User: The target is a DUF402 domain-containing protein from Eubacteriales.

Target sequence: MTLKHKLANRPSWSRVLEKKYTCTRVDMDDFHGYVTRLDIIKVKKPLYVLMHRKKLKIADDHYRWFMLFPDEDHYSLTVMMDENDEIVQCYFDIVVKNELNEDGIPGFDDLYLDVVFTKDDNILLDEEDLSAALRKGDVSPDTADLAYFSALEIQRKVEGHYAQLVEWIFRCIKDLL

Starting minibinder sequence: DLDYREQFKLVRIILRRGESVEEIEKLVKEVLEEFKDKLSDKDYKRLEKFLNRFLDFFTKNNQ

Structure prediction before any mutation:
């Protein structure tokens, strides 16, 4: 079985009836990669997720998702903003690498693990999915280790530093605001 | 065979206690010394290989 592949422009997202996609290259001292903006103009239904028993609305009409695709790191970051440009959550997908497809759209193969932050909390998700994939032989032991080490390092660096994460995000996405 | 959950609990403990590459390296050595007489030779070698991969990862990401 192959890993699930995700693309910045979300071409198969049936919940979203109308969206607009923008992509730019960013090179800063502390970020090299692609940054994308997805304007969510119209949805069938709002999208809610649970984070430690808190219900968060992460997609609705006039929400915006910004994504950061660093060239050399083992994550992709989705910054989900509401209609008032307030961050609802920061969602780190753990990846082997970020790369452009043939159409120049950033994407990655998902390594199951996700680290999610709000200003007050964080959570590591889908450890059992990675464990199951390892048992099935869908990922090597070295790749599973990479995913876990990457997720734990993100938690270590961001926990207690959410304000610094937000400041860095806004520097990275400024050309798409 | 060491469970992946048990191995990553050790990594979480090391990351909570250490901040610099030097501190993390010292903690890895302490964990390996602690388990030297508690595991079979095979399980100890597996733990050693795992923690050395962690140390390599940490060093590359925190230089």
């Amino acid at each position: 079985m192959t890993l699930k592949h995700k693309l910045a422009n979300r071409p198969s997202w049936s919940r979203v009836l109308e969206k607009k996609y923008t992509c730019t290259r960013v090179d800063m001292d502390d970020f090299h990669g692609y940054v994308t903006r997805l304007d969510i103009i119209k949805v069938k239904k709002p999208l809610y997720v649970l984070m430690h028993r808190k219900k968060l609305k992460i997609a609705d009409d006039h929400y915006r998702w910004f994504m950061l695709f660093p060239d050399e790191d083992h994550y992709s970051l989705t910054v989900m903003m509401d209609e008032n440009d307030e961050i609802v959550q920061c969602y780190f997908d753990i990846v082997v690498k970020n790369e452009l497809n043939e159409d120049g759209i950033p994407g990655f193969d998902d390594l199951y693990l996700d680290v999610v932050f709000t200003k007050d909390d964080n959570i590591l998700l889908d450890e059992e999915d990675l464990s199951a994939a390892l048992r099935k032989g869908d990922v090597s032991p070295d790749t599973a280790d990479l995913a876990y080490f990457s997720a734990l390092e993100i938690q270590r660096k961001v926990e207690g530093h959410y304000a610094q994460l937000v400041e860095w995000i806004f520097r990275c996405i400024k050309d798409l605001l | 065979d060491l469970d992946y959950r048990e191995q990553f609990k050790l990594v979480r403990i090391i990351l909570r206690r250490g901040e610099s590459v030097e501190e993390i390296e010292k903690l890895v050595k302490e964990v390996l010394e602690e388990f030297k007489d508690k595991l079979s030779d095979k399980d100890y070698k597996r733990l050693e290989k795992f923690l050395n991969r962690f140390l390599d990862f940490f060093t590359k990401n925190n230089q």

Advisor: Every structure and binding outcome here is predicted rather than measured.

User: In the first round, does the binder swap F8Y strengthen its hold on the target?

Advisor: Yes, predicted binding strengthens. In the binder's first helix, F8 rests against target D145, Y148 and F149. Tyrosine keeps those contacts and adds hydrogen bonds to the side chain and backbone of D145. The gain probably comes from its hydroxyl, which finds polar partners while the ring stays among aromatic neighbours. This variant becomes the parent, the design that further swaps build on.

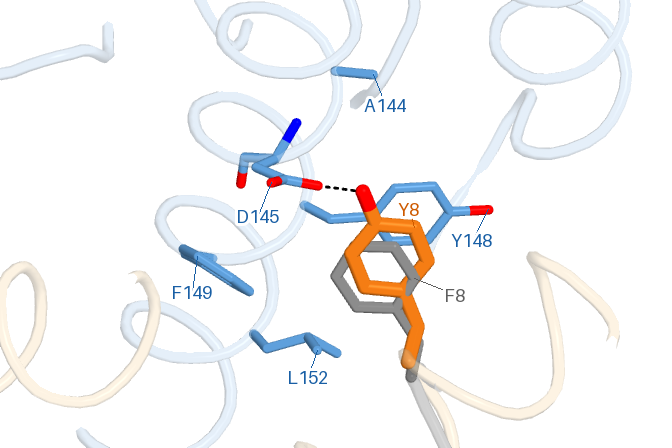
F8Y beside target A144, D145, Y148, F149 and L152, with the old side chain gray, the new one orange and target residues blue. Throughout, dashed lines are the polar contacts of just the one model drawn; the text goes by what most predictions agree on, which may be fewer bonds.

User: Give me a call on F50Y/F58L: keep, cut, or indifferent?

Advisor: Cut; predicted binding worsens sharply. In the parent's third helix, F50 meets target D145 and F149, while F58 lies against target E153 and R156. The variant cannot be placed reliably on the target, so its contacts are unknown. Either the added hydroxyl or the lost ring could be responsible.

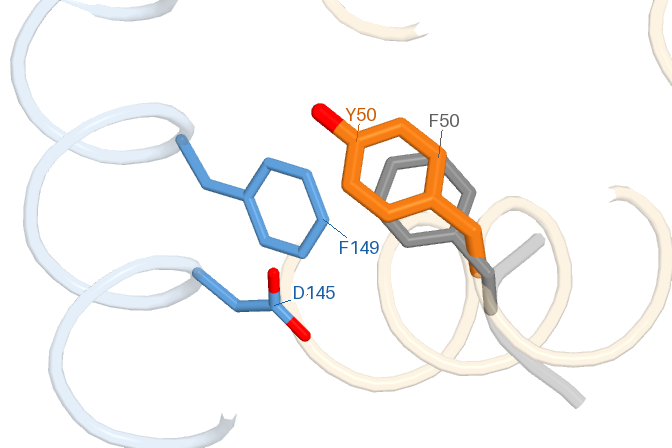
F50Y with target D145 and F149.

User: Does the Y4M variant outperform the parent at binding?

Advisor: Yes, it is predicted to outperform, and it becomes the parent. Binder position 4, in the N-terminal loop, touches target L134 with either side chain. Flexible, nonpolar methionine may fit that leucine more comfortably, but the unchanged contact does not explain the gain.

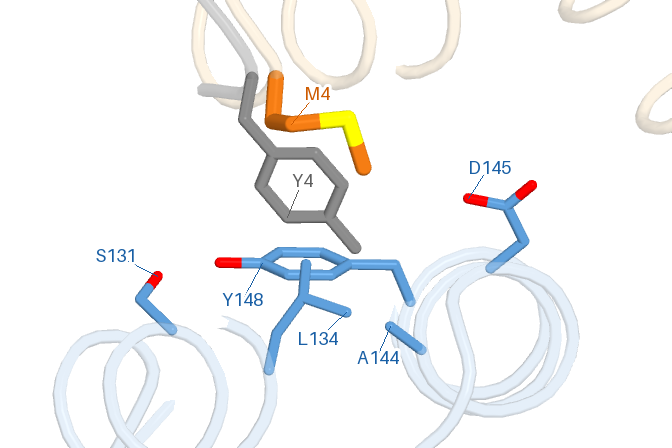
Y4M with target S131, L134, A144, D145 and Y148.

User: Does F50M/F57M strengthen the binder's grip?

Advisor: No, modelled binding gets much weaker. In the binder's third helix, position 50 keeps target F149 but loses D145, and position 57 keeps target L146 and F149 but loses S150 and E153. Binder R53 picks up a contact with F149. Flat rings seem to cover this target helix better than slender methionines, though this round cannot separate the swaps.

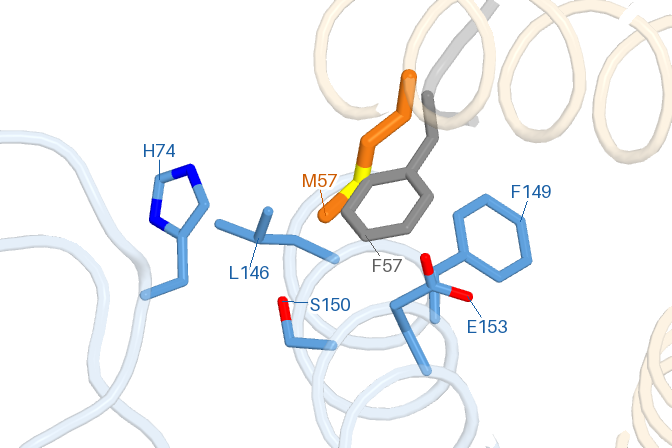
F57M, from the paired swap, with target H74, L146, F149, S150 and E153.

User: Keep, cut, or indifferent on F57M alone?

Advisor: Cut; computed binding is far worse. Binder M57 still reaches target L146, F149 and S150, but no longer E153. This swap is damaging even with binder F50 intact, which suggests that the broad phenylalanine ring is needed to span these turns of the target helix.

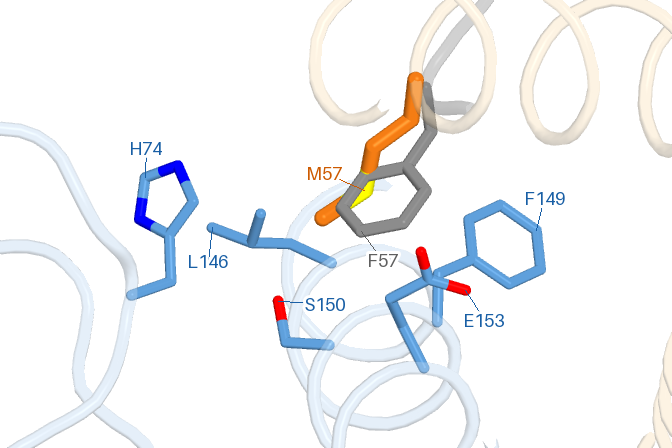
F57M alone, with target H74, L146, F149, S150 and E153.

User: Does E19W bind better than the parent?

Advisor: No, they are predicted to perform alike. E19, in a binder loop, only grazes target R156, whereas tryptophan settles against it. An aromatic ring can pair well with arginine, but the added contact brings no clear benefit here, and the parent keeps E19.

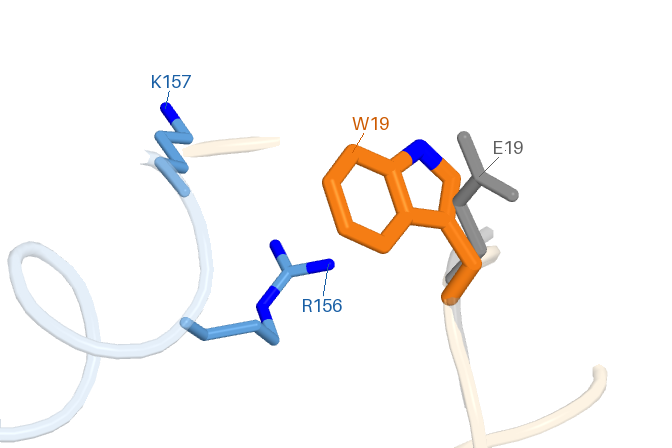
E19W with target R156 and K157.

User: Does R53Y tighten the hold on the target?

Advisor: No, predicted binding stays roughly where it was. R53, in the binder's third helix, forms a salt bridge with target D145. Tyrosine replaces that with a hydrogen bond to the backbone of target D142 and close contact with D142, D145 and F149. The trade appears about even, and R53 stays.

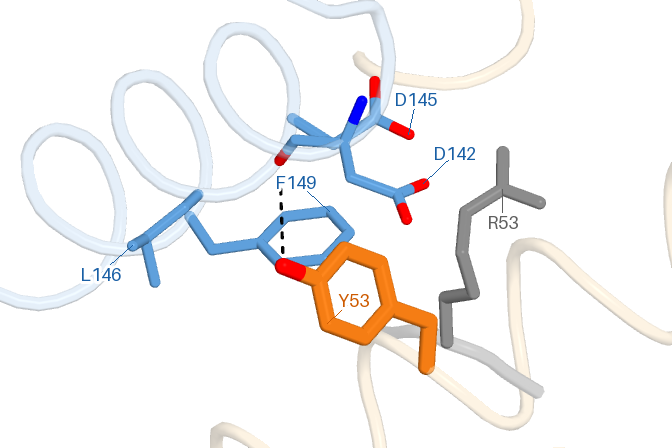
R53Y with target D142, D145, L146 and F149.

User: What is the call on N62K: keep, cut, or indifferent?

Advisor: Cut; modelled binding worsens. Near the end of the binder's third helix, N62 hydrogen-bonds to target E153. Lysine loses that bond and brings a positive charge close to target R156 and K157. Binder F57 also loses touch with target E153, and binder F58 with target R156, so repulsion may be unsettling the neighbouring rings.

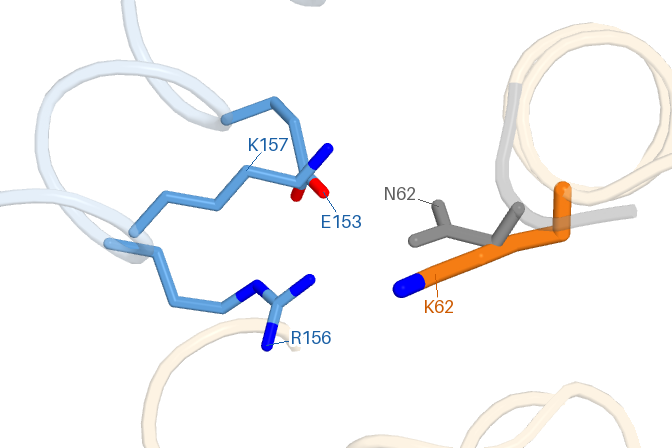
N62K with target E153, R156 and K157.

User: Does Y8V/N62H outperform the parent?

Advisor: No, it is predicted to underperform. Binder V8 touches only target Y148, giving up tyrosine's hydrogen bonds to D145 and its contact with F149. Binder H62 hydrogen-bonds to target E153 and now R156, while binder M4 and R53 gain contacts with target Y148 and F149, respectively. The lost tyrosine interactions are a plausible cause, but neither swap is tested alone.

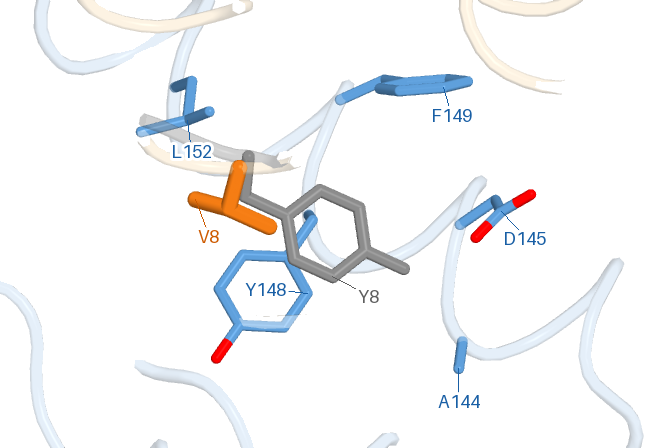
Y8V with target A144, D145, Y148, F149 and L152.

User: Does E6P/L15I strengthen binding?

Advisor: Yes, computed binding strengthens, and both swaps enter the parent. Both sit in the binder's first helix. Position 6 has no consistent target contact before or after. At position 15, isoleucine keeps target R156 and trades L152 for E153, while binder R16 gains a salt bridge with target E159. Isoleucine's branching may adjust the fit, or proline may stiffen the start of the helix, but the credit cannot be divided.

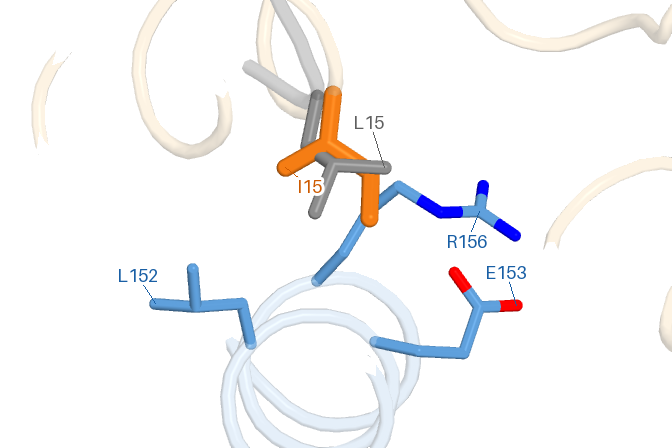
L15I with target L152, E153 and R156.

User: Give me a call on R12L: keep, cut, or indifferent?

Advisor: Cut; predicted binding worsens. In this parent's first helix, R12 lies along target L152 and hydrogen-bonds to target Q155. Leucine cannot form that bond and only brushes L152. The site seems to suit arginine's long reach and polar tip.

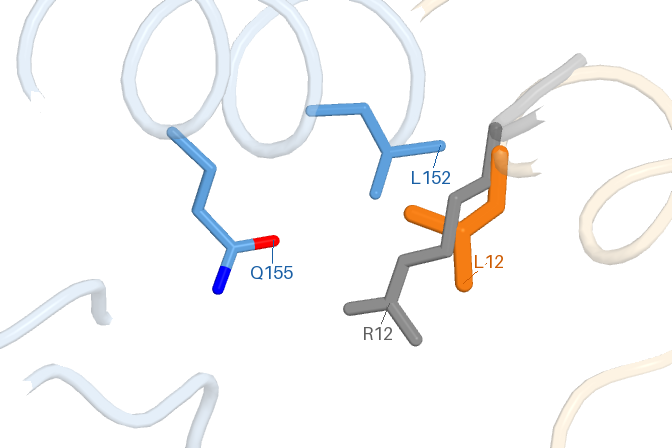
R12L with target L152 and Q155.

User: Does F57M, made on the current parent, outperform it?

Advisor: No, it is predicted to underperform by a wide margin. Binder F57 spans target L146, F149, S150 and E153, and with methionine no dependable binding arrangement emerges. The changes in the first helix apparently do not make this ring dispensable.

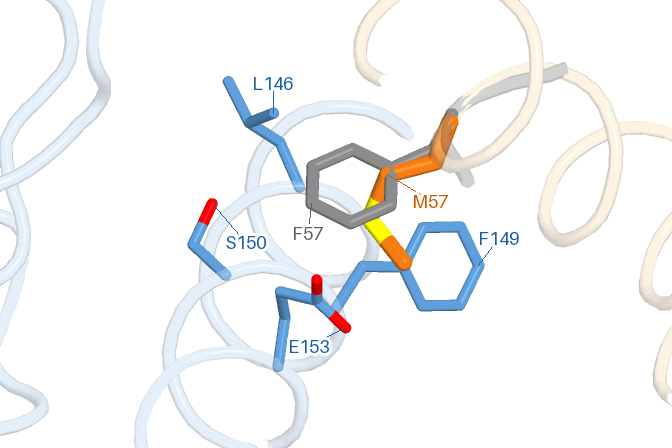
F57M, with the variant laid onto the parent's pose, beside target L146, F149, S150 and E153.

User: Does V11L/F58Y give the binder a firmer hold?

Advisor: No, modelled binding gets much weaker. In the binder's first helix, L11 meets target F149 and L152, as valine does. In its third, Y58 keeps target E153 and R156 and adds a hydrogen bond to R156. Binder R12 trades its bond to target Q155 for a salt bridge with E127, and binder I15 and R53 gain contacts. These changes do not explain so large a drop. Both new side chains are bigger, so crowding is possible.

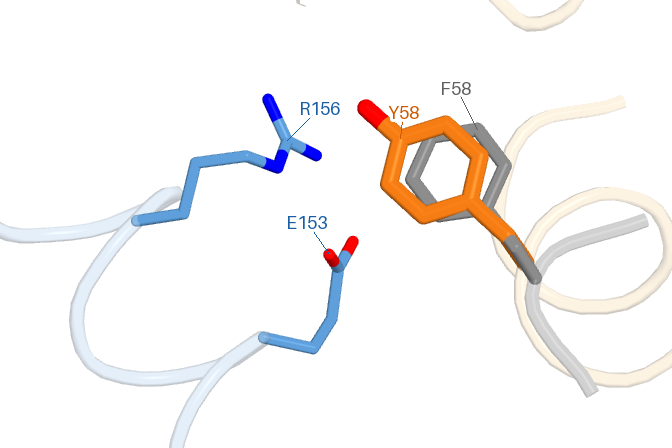
F58Y with target E153 and R156.

User: Keep, cut, or indifferent on D3R/M4W?

Advisor: Cut; predicted binding falls steeply. In the binder's N-terminal loop, D3 sits near the similarly charged target E128, while its replacement only skims target E127 and Y148. Binder M4 nestles against E127 and Y148 in this parent, but tryptophan finds no lasting contact. Binder D1 gains a salt bridge with target R135, and binder I15 reaches target L152, yet binder V11 loses L152 and binder R12 loses target Q155. Tryptophan may be too bulky here, though the charge reversal could also contribute.

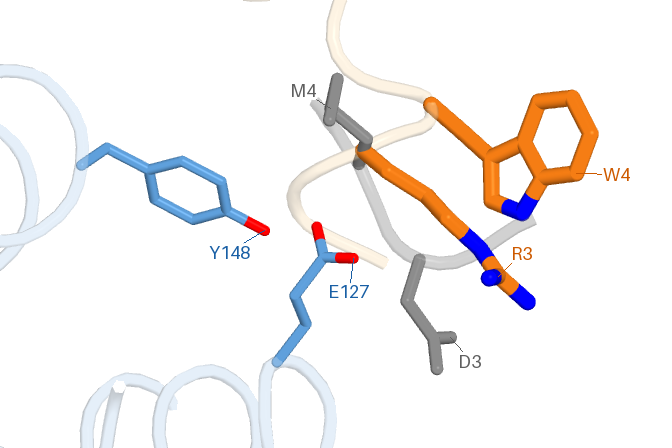
D3R/M4W, with the old binder laid onto the new pose, beside target E127 and Y148.

User: Does D1Q/N61D outperform the parent at binding?

Advisor: No, it is computed to fall far behind. At the binder's N-terminus, glutamine loses D1's faint contact with target E127. In its third helix, N61 lightly touches target D73 and K157. Aspartate there forms a salt bridge with K157, but also sits near the acidic target D73 and E153. Repulsion may outweigh the bridge, although neither swap is isolated.

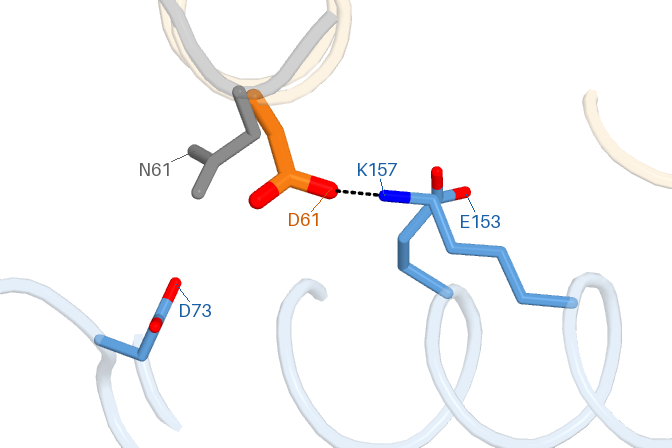
N61D with target D73, E153 and K157.

User: Does E19Y strengthen how the binder holds the target?

Advisor: No, predicted binding gets much weaker. The binder's loop residue E19 grazes target R156, and tyrosine has no stable partner. Binder R12 loses its hydrogen bond to target Q155, and binder I15 and F58 both lose target E153. That suggests a wider shift, but its cause is unclear, especially as the larger tryptophan is tolerated on an earlier parent.

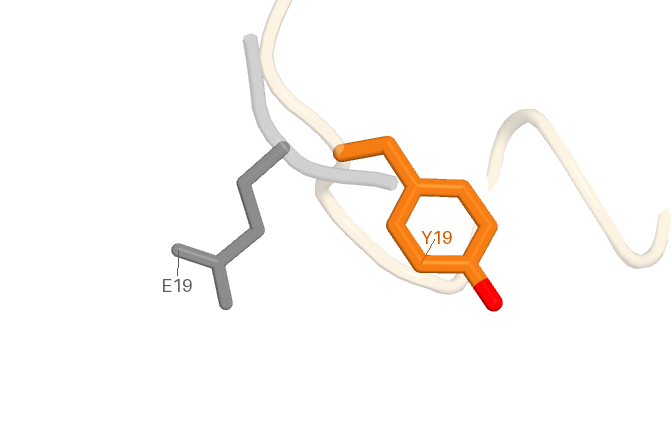
E19Y, with the old binder laid onto the new pose and no target residue near enough to draw.

User: Which design comes out best overall?

Advisor: The one carrying Y4M/E6P/F8Y/L15I. It is predicted to bind far better than the starting design, with a confidently modelled interface.

Final sequence: DLDMRPQYKLVRIIIRRGESVEEIEKLVKEVLEEFKDKLSDKDYKRLEKFLNRFLDFFTKNNQ

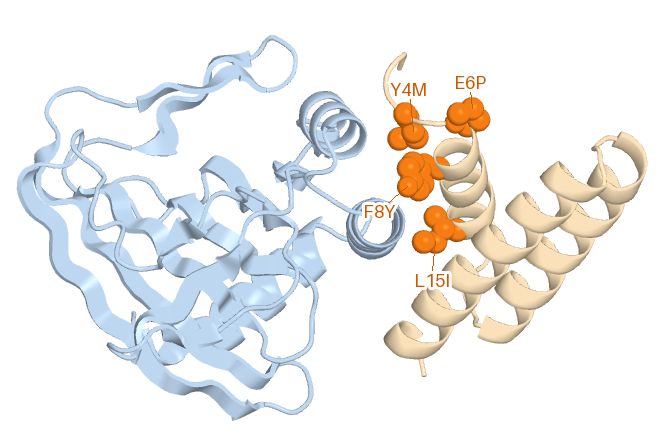
The final complex, with the target pale blue, the binder pale orange and side chains that differ from the start as orange spheres.

User: What does this target want from a binder?

Advisor: The predictions favor aromatic and nonpolar side chains covering the target helix from D145 to R156, with polar partners around them. The clearest cases are binder Y8, whose ring and hydroxyl engage target Y148 and D145, and binder F57, whose ring spans target L146 to E153. Binder F50, F54 and V11 gather around target F149, while binder I15 and F58 meet target E153 and R156, though their individual contributions are untested. At binder position 4, methionine is preferred to tyrosine.

Around that core, the predictions favor arginine at binder position 12, reaching target Q155, and a neutral hydrogen-bonding residue such as asparagine at 62. Binder R16 pairs with target E159, and binder R53 with target D142 and D145, where tyrosine does about as well.

They argue against methionine at binder position 57, leucine at 12, lysine at 62 and tyrosine at 19. Paired swaps also suggest caution with replacing binder F50 or F58, adding bulk at 4 or 11, or placing a negative charge at 61. An extra hydrogen bond or salt bridge does not guarantee better predicted binding, so weigh it against nearby charges and the contacts it displaces.